The starting design was a nanobody (VHH) directed at the Protein YjdM homolog, and it could not be placed on that target with any confidence. All structures and binding outcomes described here came from prediction, and none was measured.

Target sequence: MRLLYVIKKENPMDQMPNCPKCQSEYVYHDSINFVCPDCGNEWDNNEIQESDDDQLIVKDSNGNLLAEGDNVLLIKDLKLKGSSEVLKKGTKFKNIRLVNGDHNVDCGKIMLKSEFLKKA

Starting nanobody: QLQLQESGPGLVKPSETLSLTCTVSGGSVRASFYYWGWIRQPPGKGLEWIGHIDNLGNTNYNPSLENRVTISVDTSKNQFSLKLSSVTAADTAVYYCAREPGENTEDIKPKGGYRGQGTLVTVSS

Backbone model:
């Protein structure tokens, strides 16, 4: 599968949106925002956008409630795609954020599922 | 603080090779979770993705350019580079380097795309 097709699959077929302002198909993702190169528009990823008005209820692997700013520990090794590196069990992530979606814990450089974490 | 800075000649003669370097500070080109990419915007036109390289040296290129593109990484200088051979006036554009998020997995969703300010490269016929 060609990389350009993968980028387009991330667009309309596979959840990458066109630019809401100018309908550009050249939108790319910078992990925080979608970016439109044609008009300069930047916007949040609506599928992982946090809502302060809605209470996110996120529980760690032990059923304990997680909160914004908590520290967490990884409970198992996780392999990285395209790399020989492994996130090791016991890795600590500080000052987490909670987000909507299946990867519901924002650990800074990566987003993880709360089921792989325990409150530190 | 992550910063990406493009550098290289602003003027390239037709048929020659366009060569740009992106210097990464506040982060490492060896880091997992990311692709290191190049994009360009010709005057009055949309952005065109050129390609990217991962921390292991694996590359993926825009098929329309792949015969002329080489992206490489120099970990000792914390830099990655673009070479585009056999340029014409159509290659005149603002060139941006970028950190792209790596591929999502069932377990891990990478964050942290960033883009440089861009540098104009003119191909003068």
């Amino acid at each position: 599968m060609r990389l350009l097709y993968v980028i387009k699959k991330e667009n309309p077929m596979d959840q990458m949106p066109n630019c809401p302002k100018c309908q550009s198909e050249y939108v790319y993702h910078d992990s925080i925002n979608f970016v439109c190169p044609d008009c300069g528009n930047e916007w949040d990823n609506n599928e992982i956008q946090e809502s302060d008005d809605d209470q996110l209820i996120v529980k760690d692997s032990n059923g304990n409630l997680l909160a914004e700013g908590d520290n967490v520990l990884l409970i198992k090794d996780l392999k990285l795609k395209g790399s020989s590196e492994v996130l090791k069990k016991g890795t600590k992530f500080k000052n987490i954020r909670l987000v909507n979606g299946d990867h519901n814990v924002d650990c800074g450089k990566i987003m993880l599922k709360s089921e792989f974490l325990k409150k530190a | 603080q992550l910063q990406l800075q493009e550098s290289g000649p602003g003027l390239v003669k037709p048929s020659e090779t366009l060569s740009l370097t992106c210097t990464v500070s506040g982060g490492s080109v060896r880091a997992s979770f990311y692709y290191w990419g190049w994009i360009r915007q010709p005057p009055g036109k949309g952005l065109e993705w050129i390609g990217h390289i991962d921390n292991l040296g694996n590359t993926n290129y825009n098929p329309s350019l792949e015969n002329r593109v080489t992206i490489s990484v120099d970990t000792s200088k914390n830099q990655f580079s673009l070479k585009l051979s056999s340029v014409t006036a159509a290659d005149t554009a603002v060139y941006y380097c970028a950190r792209e998020p790596g591929e999502n997995t069932e377990d891990i969703k990478p964050k942290g795309g960033y883009r440089g300010q861009g540098t104009l490269v003119t191909v003068s016929s």

Residues are numbered sequentially along each chain, without an antibody numbering scheme. Each trial was built on and compared with the current lead, the best design up to that point.

Trial 1 made the edit G113→S in the binder's CDR3. Without a reliable pose, the glycine had no identifiable partner on the target. The edit seemed to hurt predicted binding and was dropped. The serine variant could not be placed either, so no contact explained the loss.

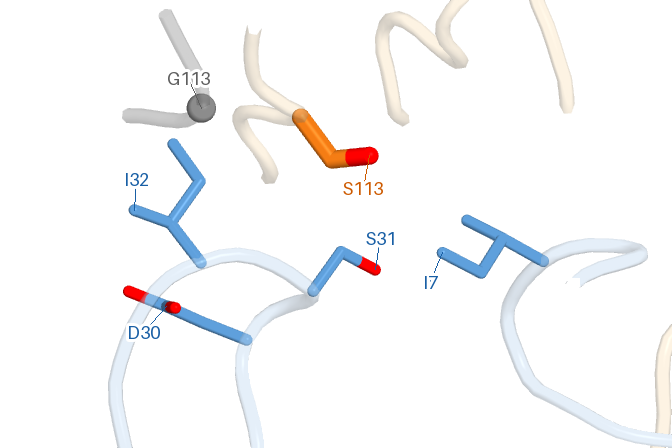
The binder edit G113→S, with the old residue in gray, the new side chain in orange, and target residues I7, D30, S31 and I32 in blue. The close-ups each come from a single predicted structure, whose polar contacts are dashed; some don't hold up in repeat predictions, and the text doesn't count them.

Trial 2 combined N55→Y in CDR2 with Y114→R in CDR3, replacing a small amide with an aromatic ring, and a ring with a positive charge. Neither original residue had contacts that could be trusted. The pair appeared detrimental to modelled binding, and the starting design remained the current lead. The pose was still uncertain, and the effects of the two edits could not be separated.

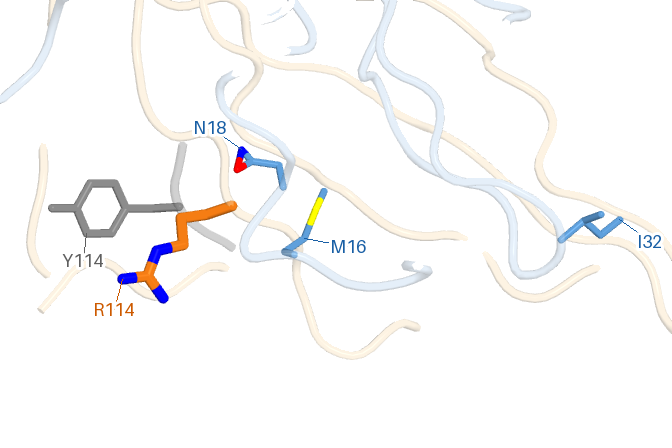
The binder edit Y114→R, shown with target residues M16, N18 and I32.

Trial 3 tested S32→M in CDR1, where the serine likewise had no assignable partner. The variant's predicted interaction kept roughly the strength of the current lead, and the edit was not retained. Methionine offered a longer, more hydrophobic side chain, but there was still no dependable pose to show what it might touch.

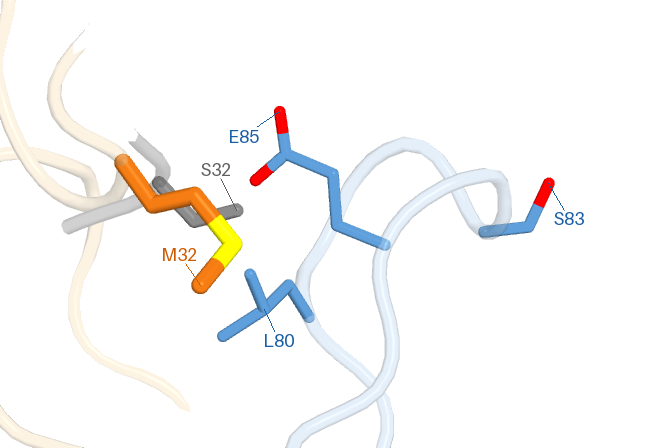
The binder edit S32→M, shown with target residues L80, S83 and E85.

Trial 4 made N60→S in CDR2, shortening a polar residue whose contacts were unknown. With the serine introduced, computed affinity held about steady, and the current lead stayed as it was. The placement remained unresolved, so the trial said little about this position.

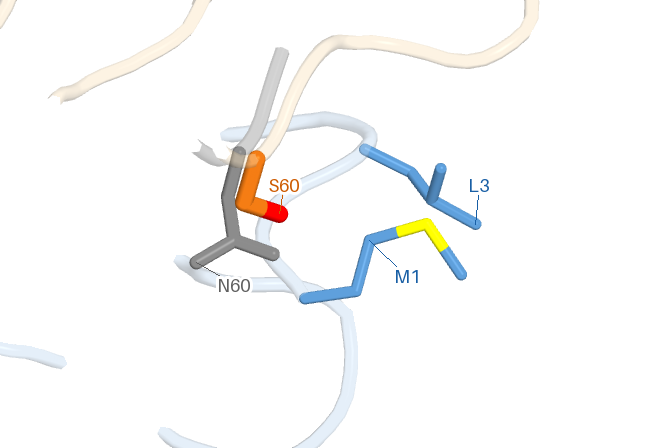
The binder edit N60→S, shown with target residues M1 and L3.

Trial 5 brought two edits to CDR3, G102→R and P110→I. Neither the glycine nor the proline had a defined place against the target. Here the call was that predicted binding went up by a large margin, and the variant became the current lead, carrying both edits forward.

The nanobody now had a confident pose. Its R102 hydrogen-bonded to the backbone of target K81 and G82, while its I110 lay against the target's own I110. Arginine is well suited to reaching exposed carbonyls in a loop. Replacing proline with isoleucine adds a branched hydrophobic side chain and frees the backbone, which may have helped CDR3 settle. Because the edits arrived together, neither could claim the gain alone.

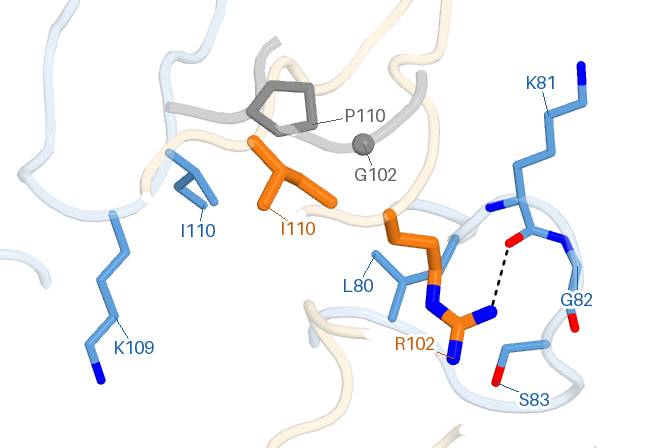
The binder edits G102→R and P110→I, shown with target residues L80 to S83, K109 and I110.

Trial 6 made L56→Y in CDR2, where the leucine had rested against target E85. In silico, the edit lowered affinity sharply, and it was discarded. The tyrosine still touched E85 and added a hydrogen bond to it. The pose shifted, bringing binder W49 against target L3 and binder K111 against target D106. These added contacts did not explain the loss, although the larger ring may have forced a less favorable overall fit.

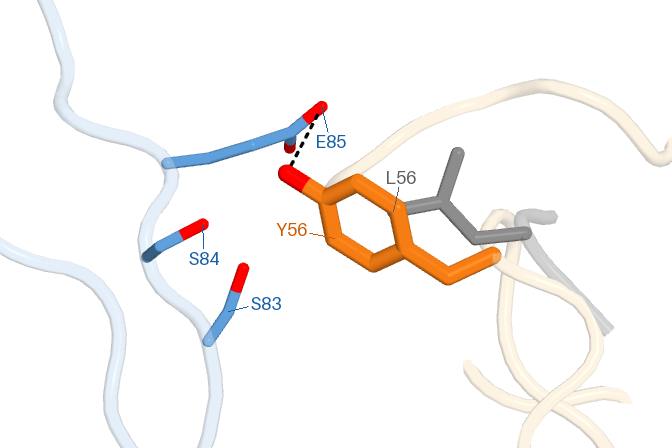
The binder edit L56→Y near target S83, S84 and E85, with the old binder laid onto the new pose.

Trial 7 paired D107→N with I110→L in CDR3. The aspartate had lain against target L78 and F116, and the isoleucine against target I110. The pair seemed to hurt predicted binding severely and was not kept. No reliable pose survived, even though both edits roughly preserved side-chain size. The aspartate's charge, the isoleucine's particular branching, or both may have been needed to seat the loop.

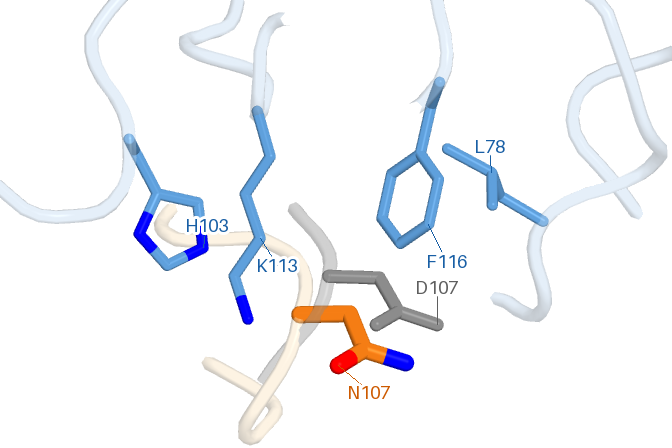
The binder edit D107→N near target L78, H103, K113 and F116, with the variant laid onto the earlier design's pose.

Trial 8 made Y34→A in CDR1, removing a ring that only grazed target K109. The edit appeared strongly detrimental to modelled binding, so the tyrosine stayed. Alanine made no consistent contact, and in the shifted pose binder F33 lost its packing with target K109, while binder R99 came close to that lysine's like charge. The tyrosine may have mattered mainly as a support for neighboring binder residues, a role that its faint direct contact would understate.

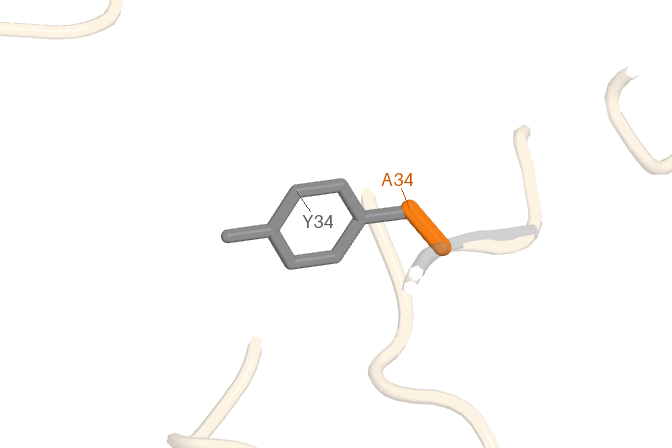
The binder edit Y34→A, with the old binder laid onto the new pose and no target residue close enough to be drawn.

Trial 9 applied S32→M to the current lead, in which the serine lightly brushed target L80 and E85. The variant's predicted interaction gained strength, and it became the current lead. Methionine made fuller contact with both residues, and the pose adjusted so that binder W49 met target L3 and binder R102 met target L80. The flexible, nonpolar side chain probably filled space that serine had left open. The same edit had been neutral in trial 3, which suggested that its benefit depended on the pose that came with the CDR3 edits.

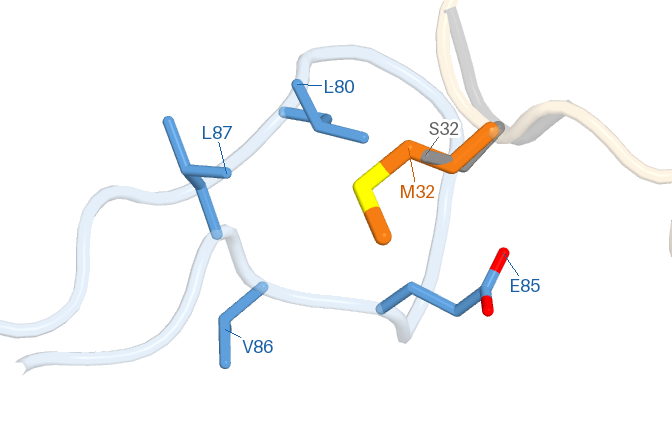
The binder edit S32→M near target L80, E85, V86 and L87, with the old binder laid onto the new pose.

Trial 10 made L56→P, changing the CDR2 leucine that leaned on target E85. With proline introduced, computed affinity fell, and the edit was set aside. Proline still touched E85, but the pose moved. Binder M32 and Y34 gained contact with target V86 and K109, respectively, while binder E106 lost a backbone hydrogen bond with target K113 and binder I108 parted from target L87. Since both tyrosine and proline kept the E85 contact yet fared worse, leucine's shape probably helped position the rest of the interface.

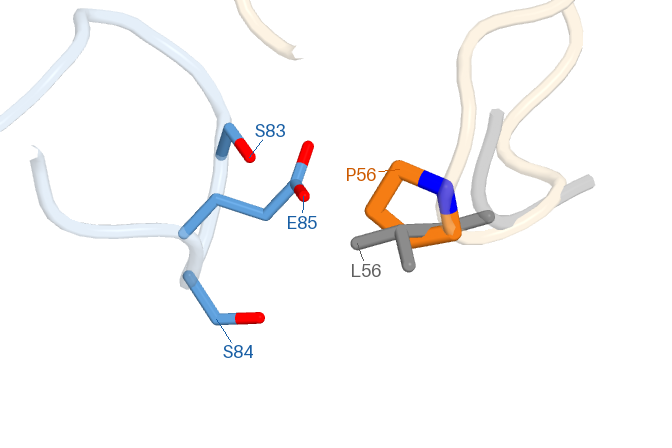
The binder edit L56→P, shown with target residues S83, S84 and E85.

Trial 11 combined I108→N and G113→R in CDR3. The isoleucine had nestled among target L78, L87, I110 and L112, whereas the glycine only skimmed target V6, K8 and E25. The call for this pair was that predicted binding went far down, and neither edit was kept. The variant could no longer be placed reliably. Putting a polar amide into a hydrophobic cluster was the likelier cause, though this trial alone could not exclude the arginine.

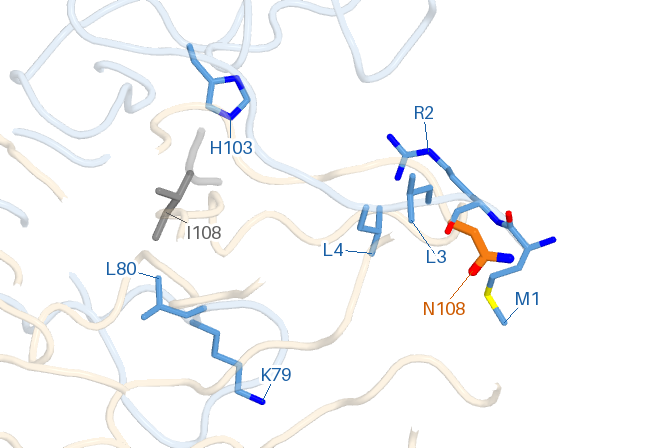
The binder edit I108→N with target M1 to L4, K79, L80 and H103, the variant laid onto the earlier design's pose.

Trial 12 made K111→T in CDR3. The lysine had formed a salt bridge with target D106, hydrogen-bonded to the backbone of target G108, and lain along target K109 and M111, pairing its backbone with that of K109. In silico, the edit left affinity essentially unaltered, and the lysine was retained.

Threonine gave up the salt bridge and the packing, but kept the backbone pairing and hydrogen-bonded to the main chain of target G108 and K109. Elsewhere, binder M32 reached target V86, binder Y34 met target K109, and binder R99 approached that same positive charge. The backbone bonds may have mattered more here than the salt bridge, or the gains and losses may have cancelled.

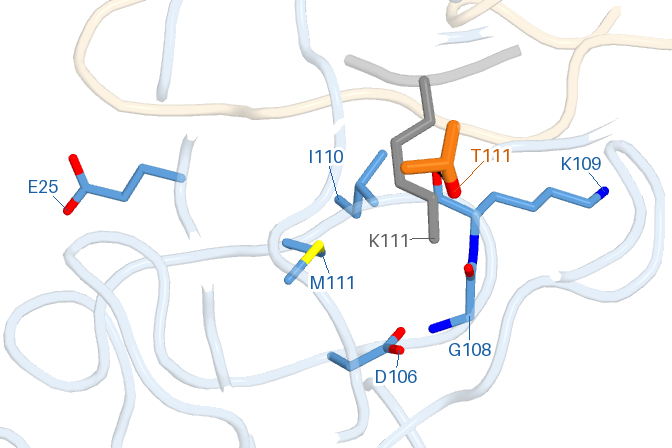
The binder edit K111→T, shown with target residues E25, D106 and G108 to M111.

Trial 13 joined E100→K with G113→S, both in CDR3. The glutamate had touched target V6, and the glycine had marginal contact with target V6, K8 and E25. Together the edits seemed not to matter for predicted binding, and the current lead stood. Neither new residue held a steady contact, and a shift in pose separated binder W49 from target L3. Tolerance of a charge reversal suggested that this part of the interface contributed little.

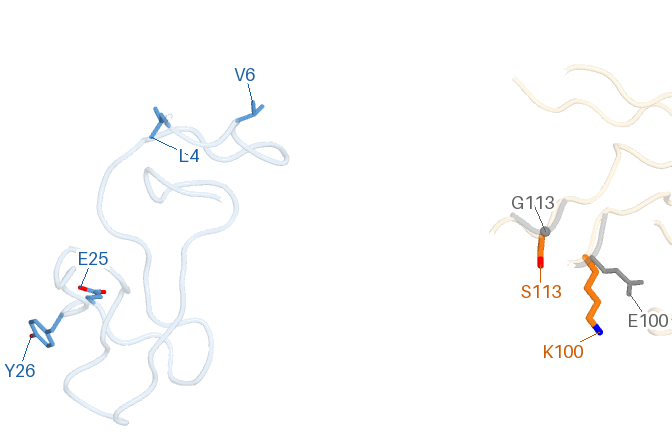
The binder edits E100→K and G113→S, shown with target residues L4, V6, E25 and Y26.

Trial 14 made A31→D in CDR1, where the alanine had no lasting contact with the target. The edit appeared beneficial to modelled binding, and the variant became the current lead. Aspartate lay against target K109 and formed a salt bridge with it, while binder Y34 met the same lysine and binder M32 met target V86. Those latter contacts had also arisen in trials 10 and 12 without a net gain, so the new charge pair was the more plausible reason.

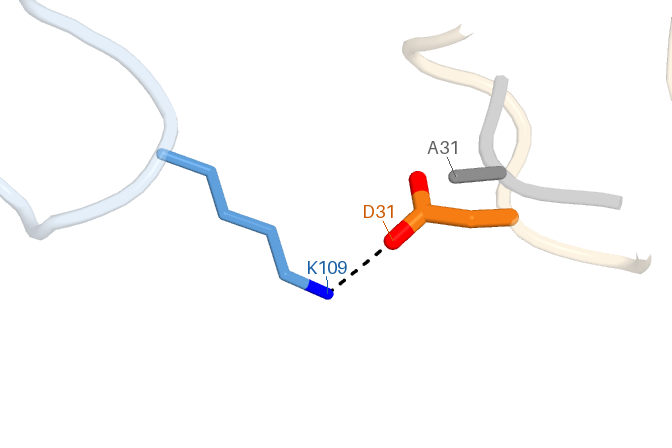
The binder edit A31→D, shown with target residue K109.

Trial 15 reversed a charge in CDR3 with R102→D. The arginine had rested on target L80 and hydrogen-bonded to the backbone of target K81 and G82. The variant's predicted interaction lost strength against the current lead, so arginine stayed. In a shifted pose, aspartate touched target K81 and bonded to the backbone of target G82 and S83, but no longer reached L80. Arginine's length and hydrogen-bond donors apparently suited this loop better than a short acid did, despite the nearby lysine.

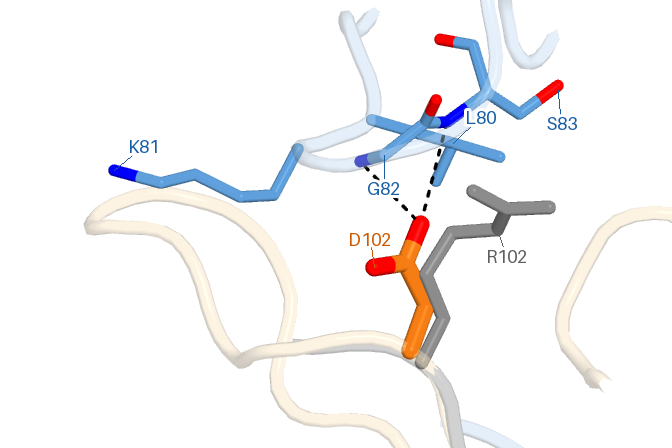
The binder edit R102→D, shown with target residues L80, K81, G82 and S83.

Trial 16 tested G113→R alone, at a CDR3 glycine that by then made no steady target contact. With arginine introduced, computed affinity held about level, and the edit was not adopted. The pose shifted, but the new side chain found no regular partner. Although the background differed by A31→D, this result supported the inference that I108→N had caused the loss in trial 11.

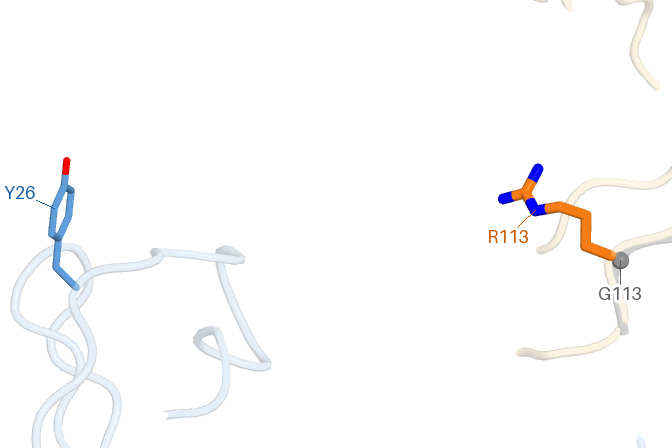
The binder edit G113→R, shown with target residue Y26.

The best design overall was the one from trial 14, carrying A31→D, S32→M, G102→R and P110→I. It ranked far above the starting design in predicted binding, and its modelled interface was confident.

Final nanobody: QLQLQESGPGLVKPSETLSLTCTVSGGSVRDMFYYWGWIRQPPGKGLEWIGHIDNLGNTNYNPSLENRVTISVDTSKNQFSLKLSSVTAADTAVYYCAREPRENTEDIKIKGGYRGQGTLVTVSS

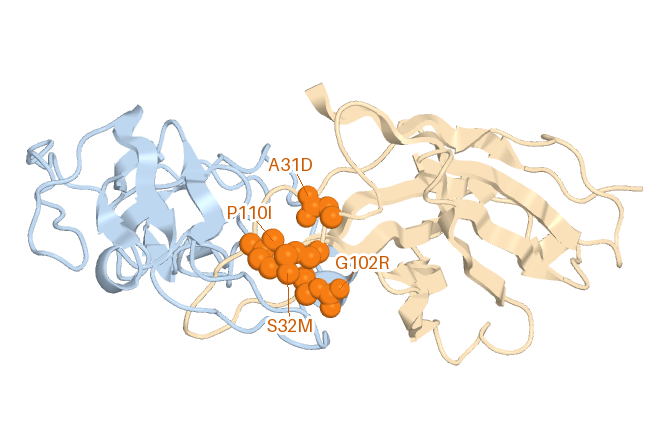
The whole final complex, with the target in pale blue, the binder in pale orange, and the side chains that differ from the start as orange spheres.

The predictions favored a binder that engaged two loop regions of the target, L78 to L87 and D102 to K113, chiefly through CDR3 and CDR1. At the center, they favored hydrophobic side chains: binder I108 among target L78, L87, I110 and L112, binder I110 against target I110, and binder M32 and F33 over target L80. Around these, they favored an acid at binder position 31 for target K109, and arginine at 102 for the backbone of target K81 and G82.

In the final model, binder E106, K109 and K111 also formed salt bridges with target K113, D102 and D106, respectively. The first two were never edited, and position 111 accepted threonine with its backbone pairing intact. Binder positions 100 and 113 tolerated the edits of trials 13 and 16, once the pose was established.

The predictions argued against trimming binder Y34 to alanine, exchanging its L56 for tyrosine or proline, placing an acid at 102 and, most likely, making 108 polar. They also favored keeping binder D107 and I110, where even a conservative pair of edits cost the design its confident pose.